# Mutating a nanobody against a bacterial cupin

The target is a bacterial cupin: MEIEVRKPTPEELEKLNIKSWPIWEKEESSFDWYYDEQETCYFLEGEVEVELPDGRRIKVEKGDLAVFPQGLKCKWNIKKAVRKHYNFG

The starting nanobody, numbered sequentially along its chain, is: EVQLLESGGGLVQAGDSLRLSCAASGRTSSIISMGWFRQAPGKEREFVAAIAWAKGRTYYADSVKGRFTISRDNAKNTVYLQMNSLKPEDTAIYYCAAAEQSIARRHGRPSAYAYWGQGTQVTVSS

Modelled complex:
């Protein structure tokens, strides 16, 4: 399973209607996570290191659009408090 | 660090309505869904209803579909359970629960919810 991480253009954000998505916030912390369904996130603030089951570590930070696939198990290591838009499916 | 406070329980007669409220306070910005479970004497805690912030999706146990409605106040981290056409078998302690993860496939599992209220009693007399 692969996490997609990229810097979207303003036009892409408008087409996704990011502003209508709810906001999630979390302080520096570490926790296990399971994706019951695909989640698309746009990071407004923060930095997280996502640790995959095979040991790879993926950085996600302010300005990134990230797509977490359904069924992914991972560990989140929030290095800077996160504020992000999110949507499922 | 998240506190859930239920209210609105009471004693009513069969056929009556009640509205339960659950207010979340504390560090609530990581909550992405909330729901209701209930536990009758001598029975296991069972799922009643849940609502997810994203897309406003709702989930209901078959036993309450068409009678109960879950809703959310967008300006507050508060959810409501409107319970219509109450039956004696709806008698239970009703618990509010909140999740930090998607409940699309796990809304009926207590383990999907990170925070729980202390419960409010609903008693429906025949």
């Amino acid at each position: 399973m692969e996490i997609e991480v990229r810097k979207p253009t303003p036009e892409e954000l408008e087409k996704l209607n990011i502003k209508s998505w709810p906001i999630w916030e979390k302080e520096e912390s570490s926790f296990d996570w399971y994706y019951d369904e695909q989640e698309t996130c746009y990071f407004l603030e923060g930095e997280v290191e996502v640790e995959l089951p095979d040991g790879r570590r993926i950085k996600v930070e302010k300005g990134d659009l990230a797509v977490f696939p359904q069924g992914l198990k991972c560990k989140w290591n929030i290095k800077k408090a996160v504020r992000k838009h999110y949507n499922f499916g | 660090e998240v506190q859930l406070l239920e209210s609105g329980g009471g004693l009513v007669q069969a056929g009556d309505s009640l509205r339960l409220s659950c207010a979340a306070s504390g560090r609530t910005s990581s909550i992405i869904s909330m729901g209701w479970f209930r536990q009758a004497p001598g029975k296991e805690r069972e799922f009643v209803a849940a609502i997810a912030w994203a897309k406003g999706r709702t989930y209901y146990a078959d036993s309450v579909k068409g009678r109960f409605t879950i809703s959310r106040d967008n300006a507050k981290n508060t959810v409501y359970l409107q319970m219509n056409s109450l039956k004696p078998e709806d008698t239970a302690i009703y618990y509010c629960a909140a999740a930090e993860q998607s409940i699309a496939r796990r809304h009926g599992r207590p383990s999907a919810y990170a925070y729980w209220g202390q419960g409010t009693q609903v008693t429906v007399s025949s």

Every structure and outcome here comes from a computer prediction, and none from a laboratory measurement.

## A54S

What happens when A54, in the binder's CDR2 loop, becomes serine?

The modelled interaction gets stronger, and this design becomes the current lead. Alanine only brushes target P22, Y86, N87 and F88. Serine hydrogen-bonds to N87 and to the backbone of F88, and also rests against F88. Its hydroxyl probably helps by reaching polar partners on this strand while adding very little bulk.

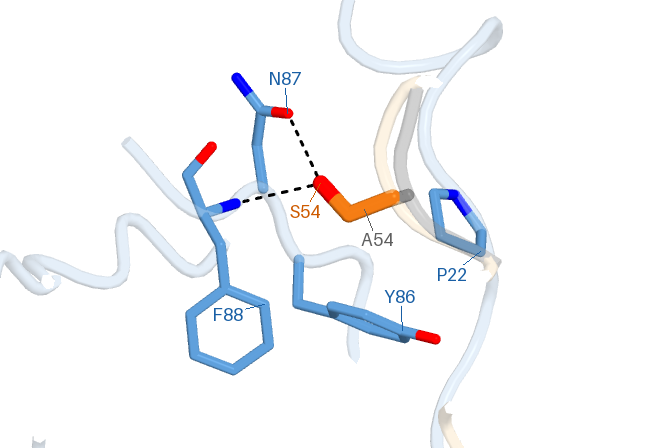
A54S is shown with target P22, Y86, N87 and F88, the old side chain in gray, the new one in orange and target residues in blue. Here and below, any dashes link polar atoms that lie close in one sampled model; a bond that most other predictions lack is treated as absent in the text.

## S29H

How does the current lead respond to S29H in CDR1?

The mutation is predicted to be harmless, but it brings no gain and is not kept. Like serine, histidine lies against target E25 and forms a backbone-to-backbone hydrogen bond with it. That bond uses no side-chain atoms, which may explain why the larger residue makes so little difference.

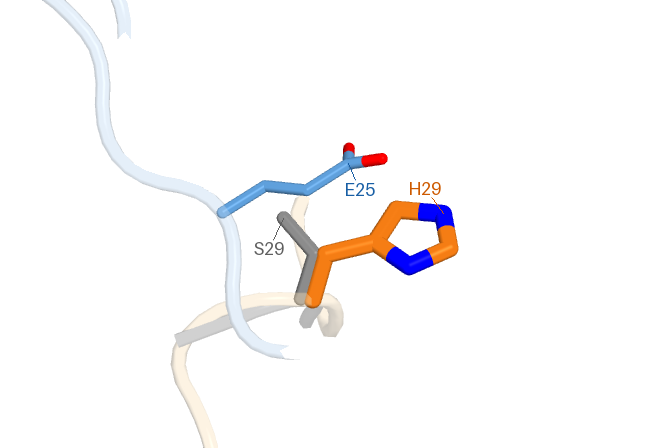
S29H is shown beside target E25.

## S54L

What does leucine do in place of the binder's S54?

S54L is predicted to diminish binding, so serine stays. Leucine makes close contact with target P22, N87 and F88, but cannot supply serine's hydrogen bonds. Its neighbors suffer too: binder W53 loses its contact with P22, and binder K55 its bond to the F88 backbone. New contacts from binder R106 to target Y34 and D36 apparently do not compensate. The site seems to suit a small polar group better than a bulky hydrophobic one.

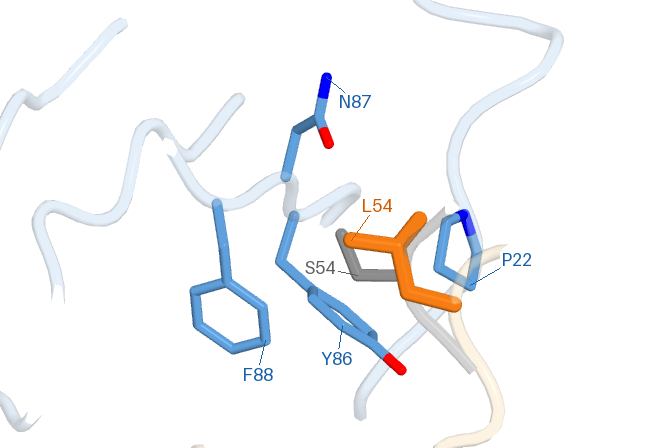
S54L appears with target P22, Y86, N87 and F88.

## S30Y/E100P

What follows from combining S30Y in CDR1 with E100P in CDR3?

The modelled interaction gets weaker, and the current lead stands. Binder S30 sits against target W24 and hydrogen-bonds to it through its own backbone. Tyrosine instead contacts target K26 and bonds to E27, while binder S29 loses its hold on target E25. At binder position 100, proline gives up glutamate's salt bridge with target K26 and only grazes W33. Either mutation could account for the decline.

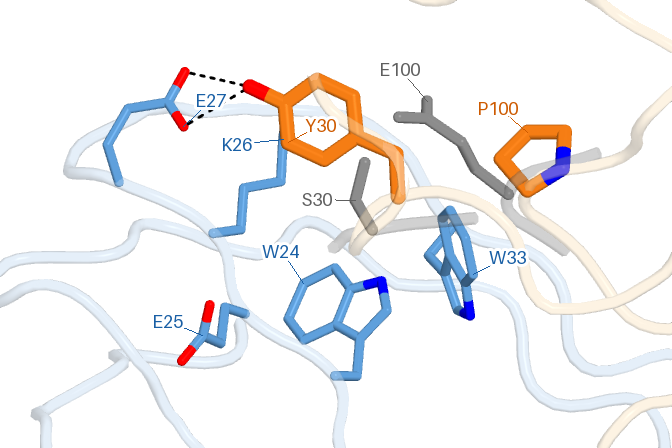
S30Y/E100P is shown with target W24, E25, K26, E27 and W33.

## R27W/R106N

How does the binder fare when R27 in CDR1 becomes tryptophan and R106 in CDR3 becomes asparagine?

The pair is predicted to be harmful and is dropped. Tryptophan settles against target E27, which the arginine hardly reaches in the current lead. Neutral asparagine, however, trades a salt bridge with target D36 for a faint contact. The lost charge pairing is a plausible cause, though neither mutation is tried alone.

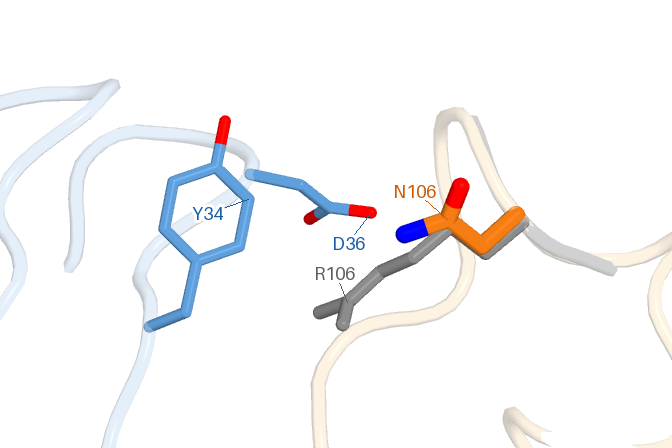
R106N is shown near target Y34 and D36.

## S54G/A104Q

What is the effect of S54G in CDR2 together with A104Q in CDR3?

This design is predicted to diminish binding greatly and is set aside. In the current lead, binder S54 bonds to target N87 and F88, and binder A104 lies against target E37. The mutant cannot be placed reliably on the target, so there are no new contacts to interpret. Glycine removes the hydroxyl and glutamine needs more room, but blaming either is guesswork.

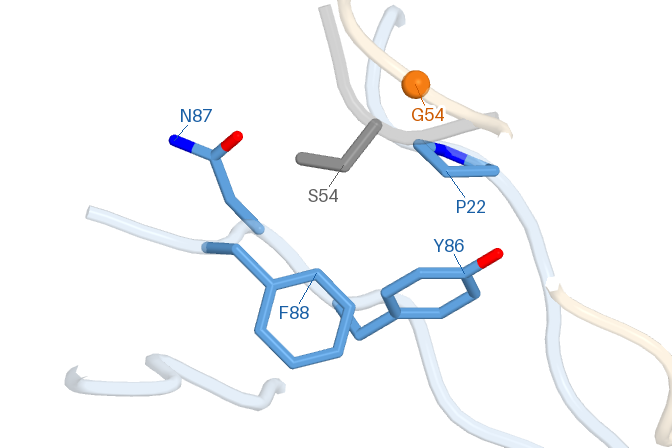
S54G is shown with target P22, Y86, N87 and F88.

## K55V

Does it matter if K55, in the binder's CDR2, becomes valine?

Yes, the modelled interaction gets much weaker, and lysine is retained. Lysine hydrogen-bonds to the backbone of target F88, whereas valine only skims N87 and F88. A long side chain ending in an amino group can donate a bond to a backbone carbonyl some distance away. Short, nonpolar valine cannot, which likely explains the loss.

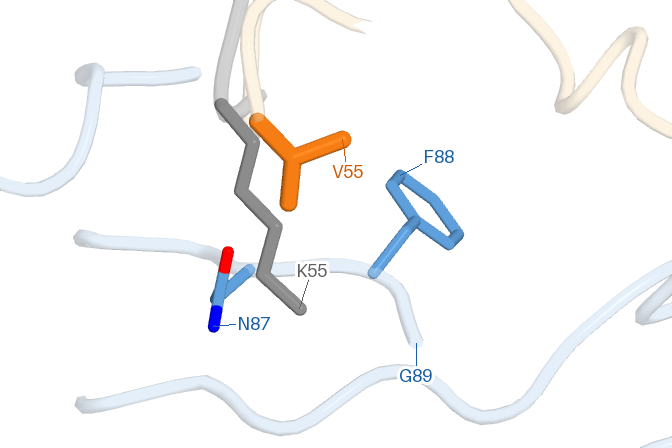
K55V appears beside target N87, F88 and G89.

## R27G/S30T

What comes of making R27G and S30T together in CDR1?

The pair is predicted to boost binding, and it joins A54S in the current lead. Binder R27 has only a marginal contact with target E27, and glycine has no lasting contact at all. Threonine at position 30 lacks serine's backbone hydrogen bond to target W24, but nestles against both W24 and K26, plausibly helped by its extra methyl group. Binder S29 gains a hydrogen bond to the backbone of target E25, while binder S102 loses one to target D36. This design alone cannot show which mutation deserves the credit.

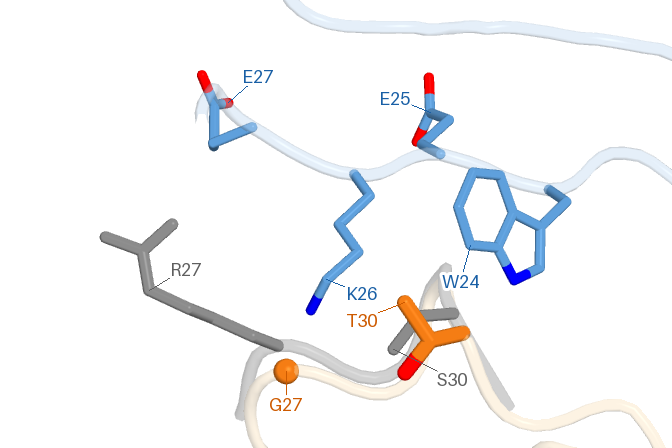
R27G/S30T is shown with target W24, E25, K26 and E27.

## S29D/T30D

What if binder positions 29 and 30 both become aspartate?

Predicted binding falls sharply, so the current lead is unchanged. S29 and T30 hold CDR1 against target W24, E25 and K26, but neither aspartate keeps a stable contact, and the binder shifts on the target. A new salt bridge from binder R105 to target D36 does not rescue it. The added negative charges may be repelled by target E25 and E27, and would be costly to shield from water beside W24.

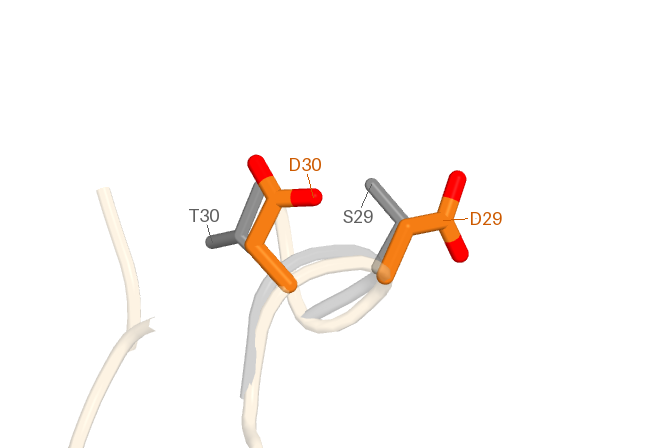
S29D/T30D is shown with the old binder laid onto the new pose and no target residue close enough to draw.

## S54D/R106Y

How does S54D in CDR2 play out alongside R106Y in CDR3?

The combination is predicted to be very harmful and is discarded. Aspartate still bonds to the backbone of target F88 and touches P22 and F88, but serine's bond to N87 is gone. Tyrosine makes closer contact with target D36 than R106 does in the current lead, and binder R105 gains a salt bridge there. Placing a charge in the snug site at position 54 may outweigh these gains, although the tyrosine could also be responsible.

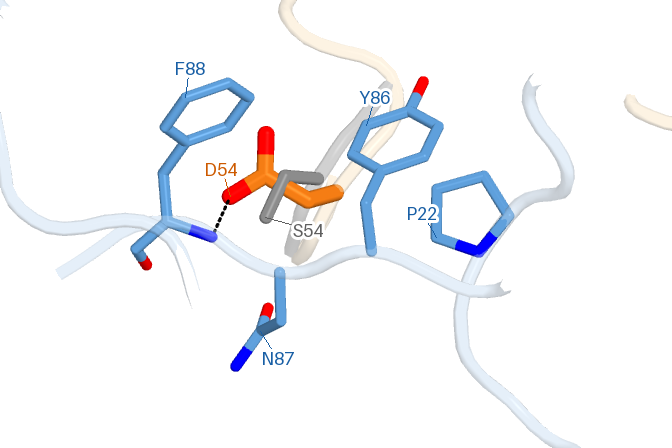
S54D appears with target P22, Y86, N87 and F88.

## K55S

What happens with serine, a polar residue, at binder position 55?

The modelled interaction gets far weaker, and K55 stays. Serine makes only glancing contact with target N87 and F88, without lysine's bond to the F88 backbone. Next door, binder S54 rearranges its contacts and loses its bond to N87, and binder W53 comes away from target P22. Polarity alone appears insufficient: lysine's reach may help seat this whole stretch of CDR2.

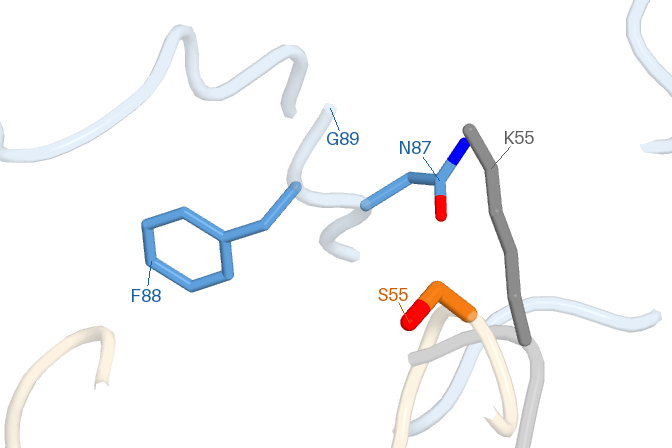
K55S is shown beside target N87, F88 and G89.

## S29R/I32F

What do S29R and I32F, both in CDR1, do together?

They are predicted to diminish binding severely, and neither is kept. Arginine preserves the backbone pairing with target E25 but loses serine's additional bond to that backbone. Binder I32 rests on target Y86 and F88; phenylalanine reaches W24 and W33 as well, while binder T30 loses contact with W24. Binder A104 gains a backbone bond to target D36. The ring may crowd this aromatic patch and displace T30, though arginine's share is unknown. Touching more residues need not mean fitting better.

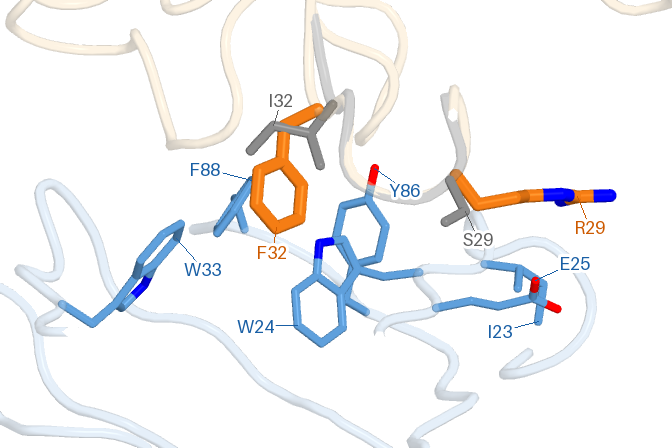
S29R/I32F is shown with target I23, W24, E25, W33, Y86 and F88.

## K55H

How does histidine compare with the binder's K55?

The modelled interaction gets weaker, so the current lead keeps lysine. Histidine can donate hydrogen bonds, yet here it only brushes target F88 and misses the backbone that lysine bonds to. Valine, serine and histidine all lose this bond, suggesting that lysine's length, and perhaps its charge, matters.

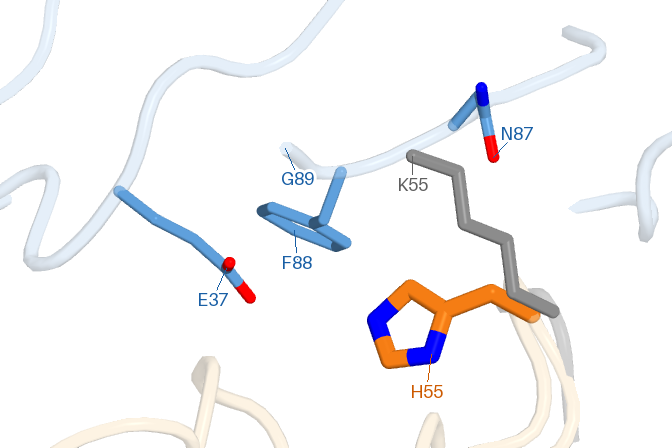
K55H appears with target E37, N87, F88 and G89.

## T30S

What happens if binder T30 returns to serine while G27 remains?

The reversal is predicted to be very harmful, and threonine stays. Serine recovers its backbone hydrogen bond to target W24, and binder S102 again bonds to target D36, but the contact with target K26 disappears. This design isolates position 30 and points to S30T as the likely source of the earlier gain. The fit provided by threonine's methyl group seems worth more than the restored bonds.

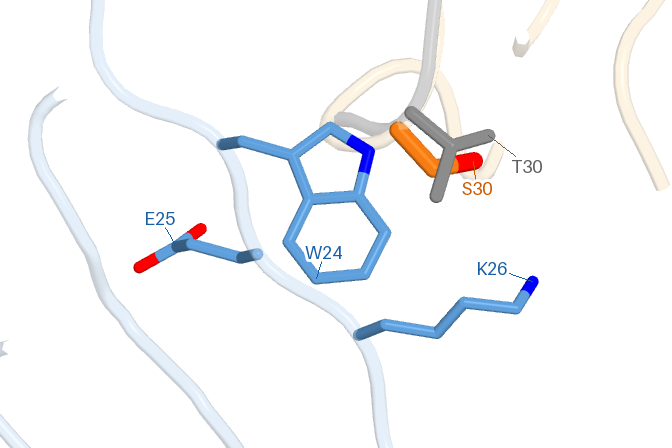
T30S is shown with target W24, E25 and K26.

## S29G/I32L

Where does the CDR1 pair S29G/I32L leave the binder?

Predicted binding is about the same, and the current lead is retained. Glycine keeps the backbone pairing with target E25 despite losing serine's other contacts there. Leucine, like isoleucine, lies against target Y86 and F88, and it adds W33. Preserving the backbone bond and a similarly sized aliphatic side chain may be enough, although opposing effects could also cancel.

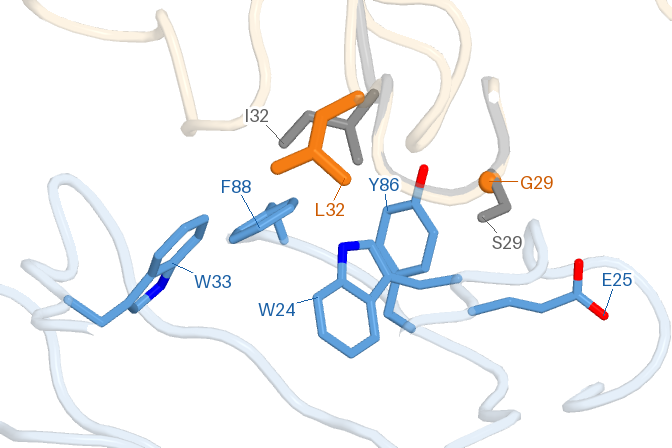
S29G/I32L appears with target W24, E25, W33, Y86 and F88.

## E100N

What results from replacing E100 with asparagine in the binder's CDR3?

E100N is predicted to diminish binding and is not adopted. Both residues merely graze target W33, and glutamate's earlier salt bridge with target K26 is absent from the current lead. The contacts do not explain this result.

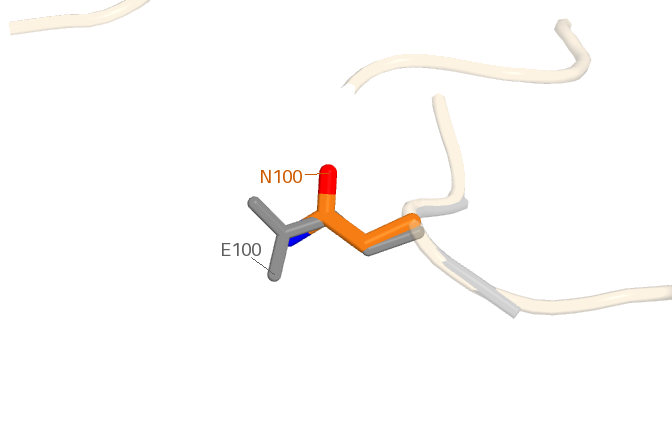
E100N is shown with no target residue near enough to draw.

## S29I

What does isoleucine do at binder position 29?

The modelled interaction gets weaker, so serine remains. Isoleucine leans against target W24 and E25 but loses the hydrogen bonding to E25, and binder T30 parts from target K26. Histidine, arginine and glycine all preserve the backbone pairing, so isoleucine's branching close to the backbone may be what disturbs it.

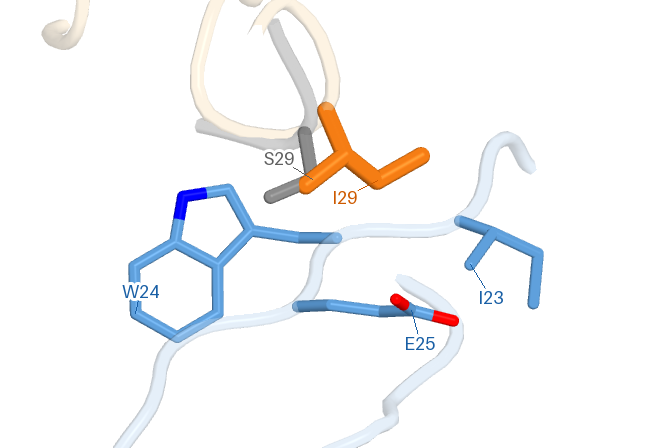
S29I is shown beside target I23, W24 and E25.

## R27G/S30T/A54S

The best design overall carries R27G/S30T/A54S and is predicted to bind far more strongly than the starting nanobody, with a confidently modelled interface.

Its sequence is: EVQLLESGGGLVQAGDSLRLSCAASGGTSTIISMGWFRQAPGKEREFVAAIAWSKGRTYYADSVKGRFTISRDNAKNTVYLQMNSLKPEDTAIYYCAAAEQSIARRHGRPSAYAYWGQGTQVTVSS

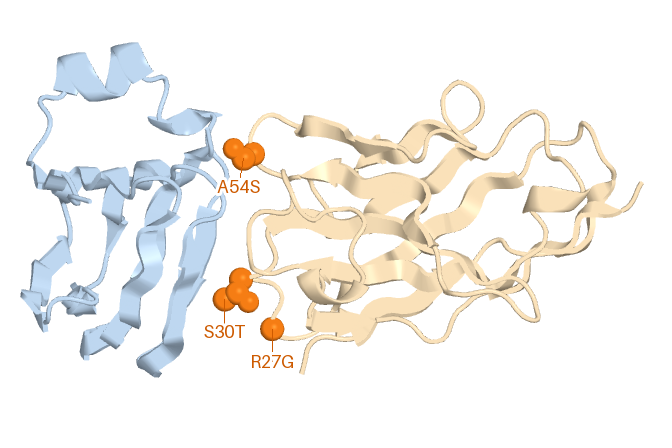
The whole final complex shows the target in pale blue and the binder in pale orange, with side chains that differ from the start as orange spheres.

In the binder's CDR1, the predictions favor a residue at 29 that preserves backbone pairing with target E25, threonine at 30 against target W24 and K26, and probably a medium aliphatic side chain at 32 against target Y86 and F88. In CDR2, they favor small, polar serine at 54 and long lysine at 55, bonding to the target strand at N87 and F88.

Binder W53 on target P22, R57 and S102 on target E37, Q101 on target W33, and R105 on target D36 and Q70 complete the modelled interface, though no design varies them. The predictions argue against isoleucine at 29, serine at 30, leucine at 54, asparagine at 100 and shorter replacements for K55. With less certainty, because the mutations come in pairs, they also discourage aspartate at 29, 30 or 54, phenylalanine at 32 and replacing R106.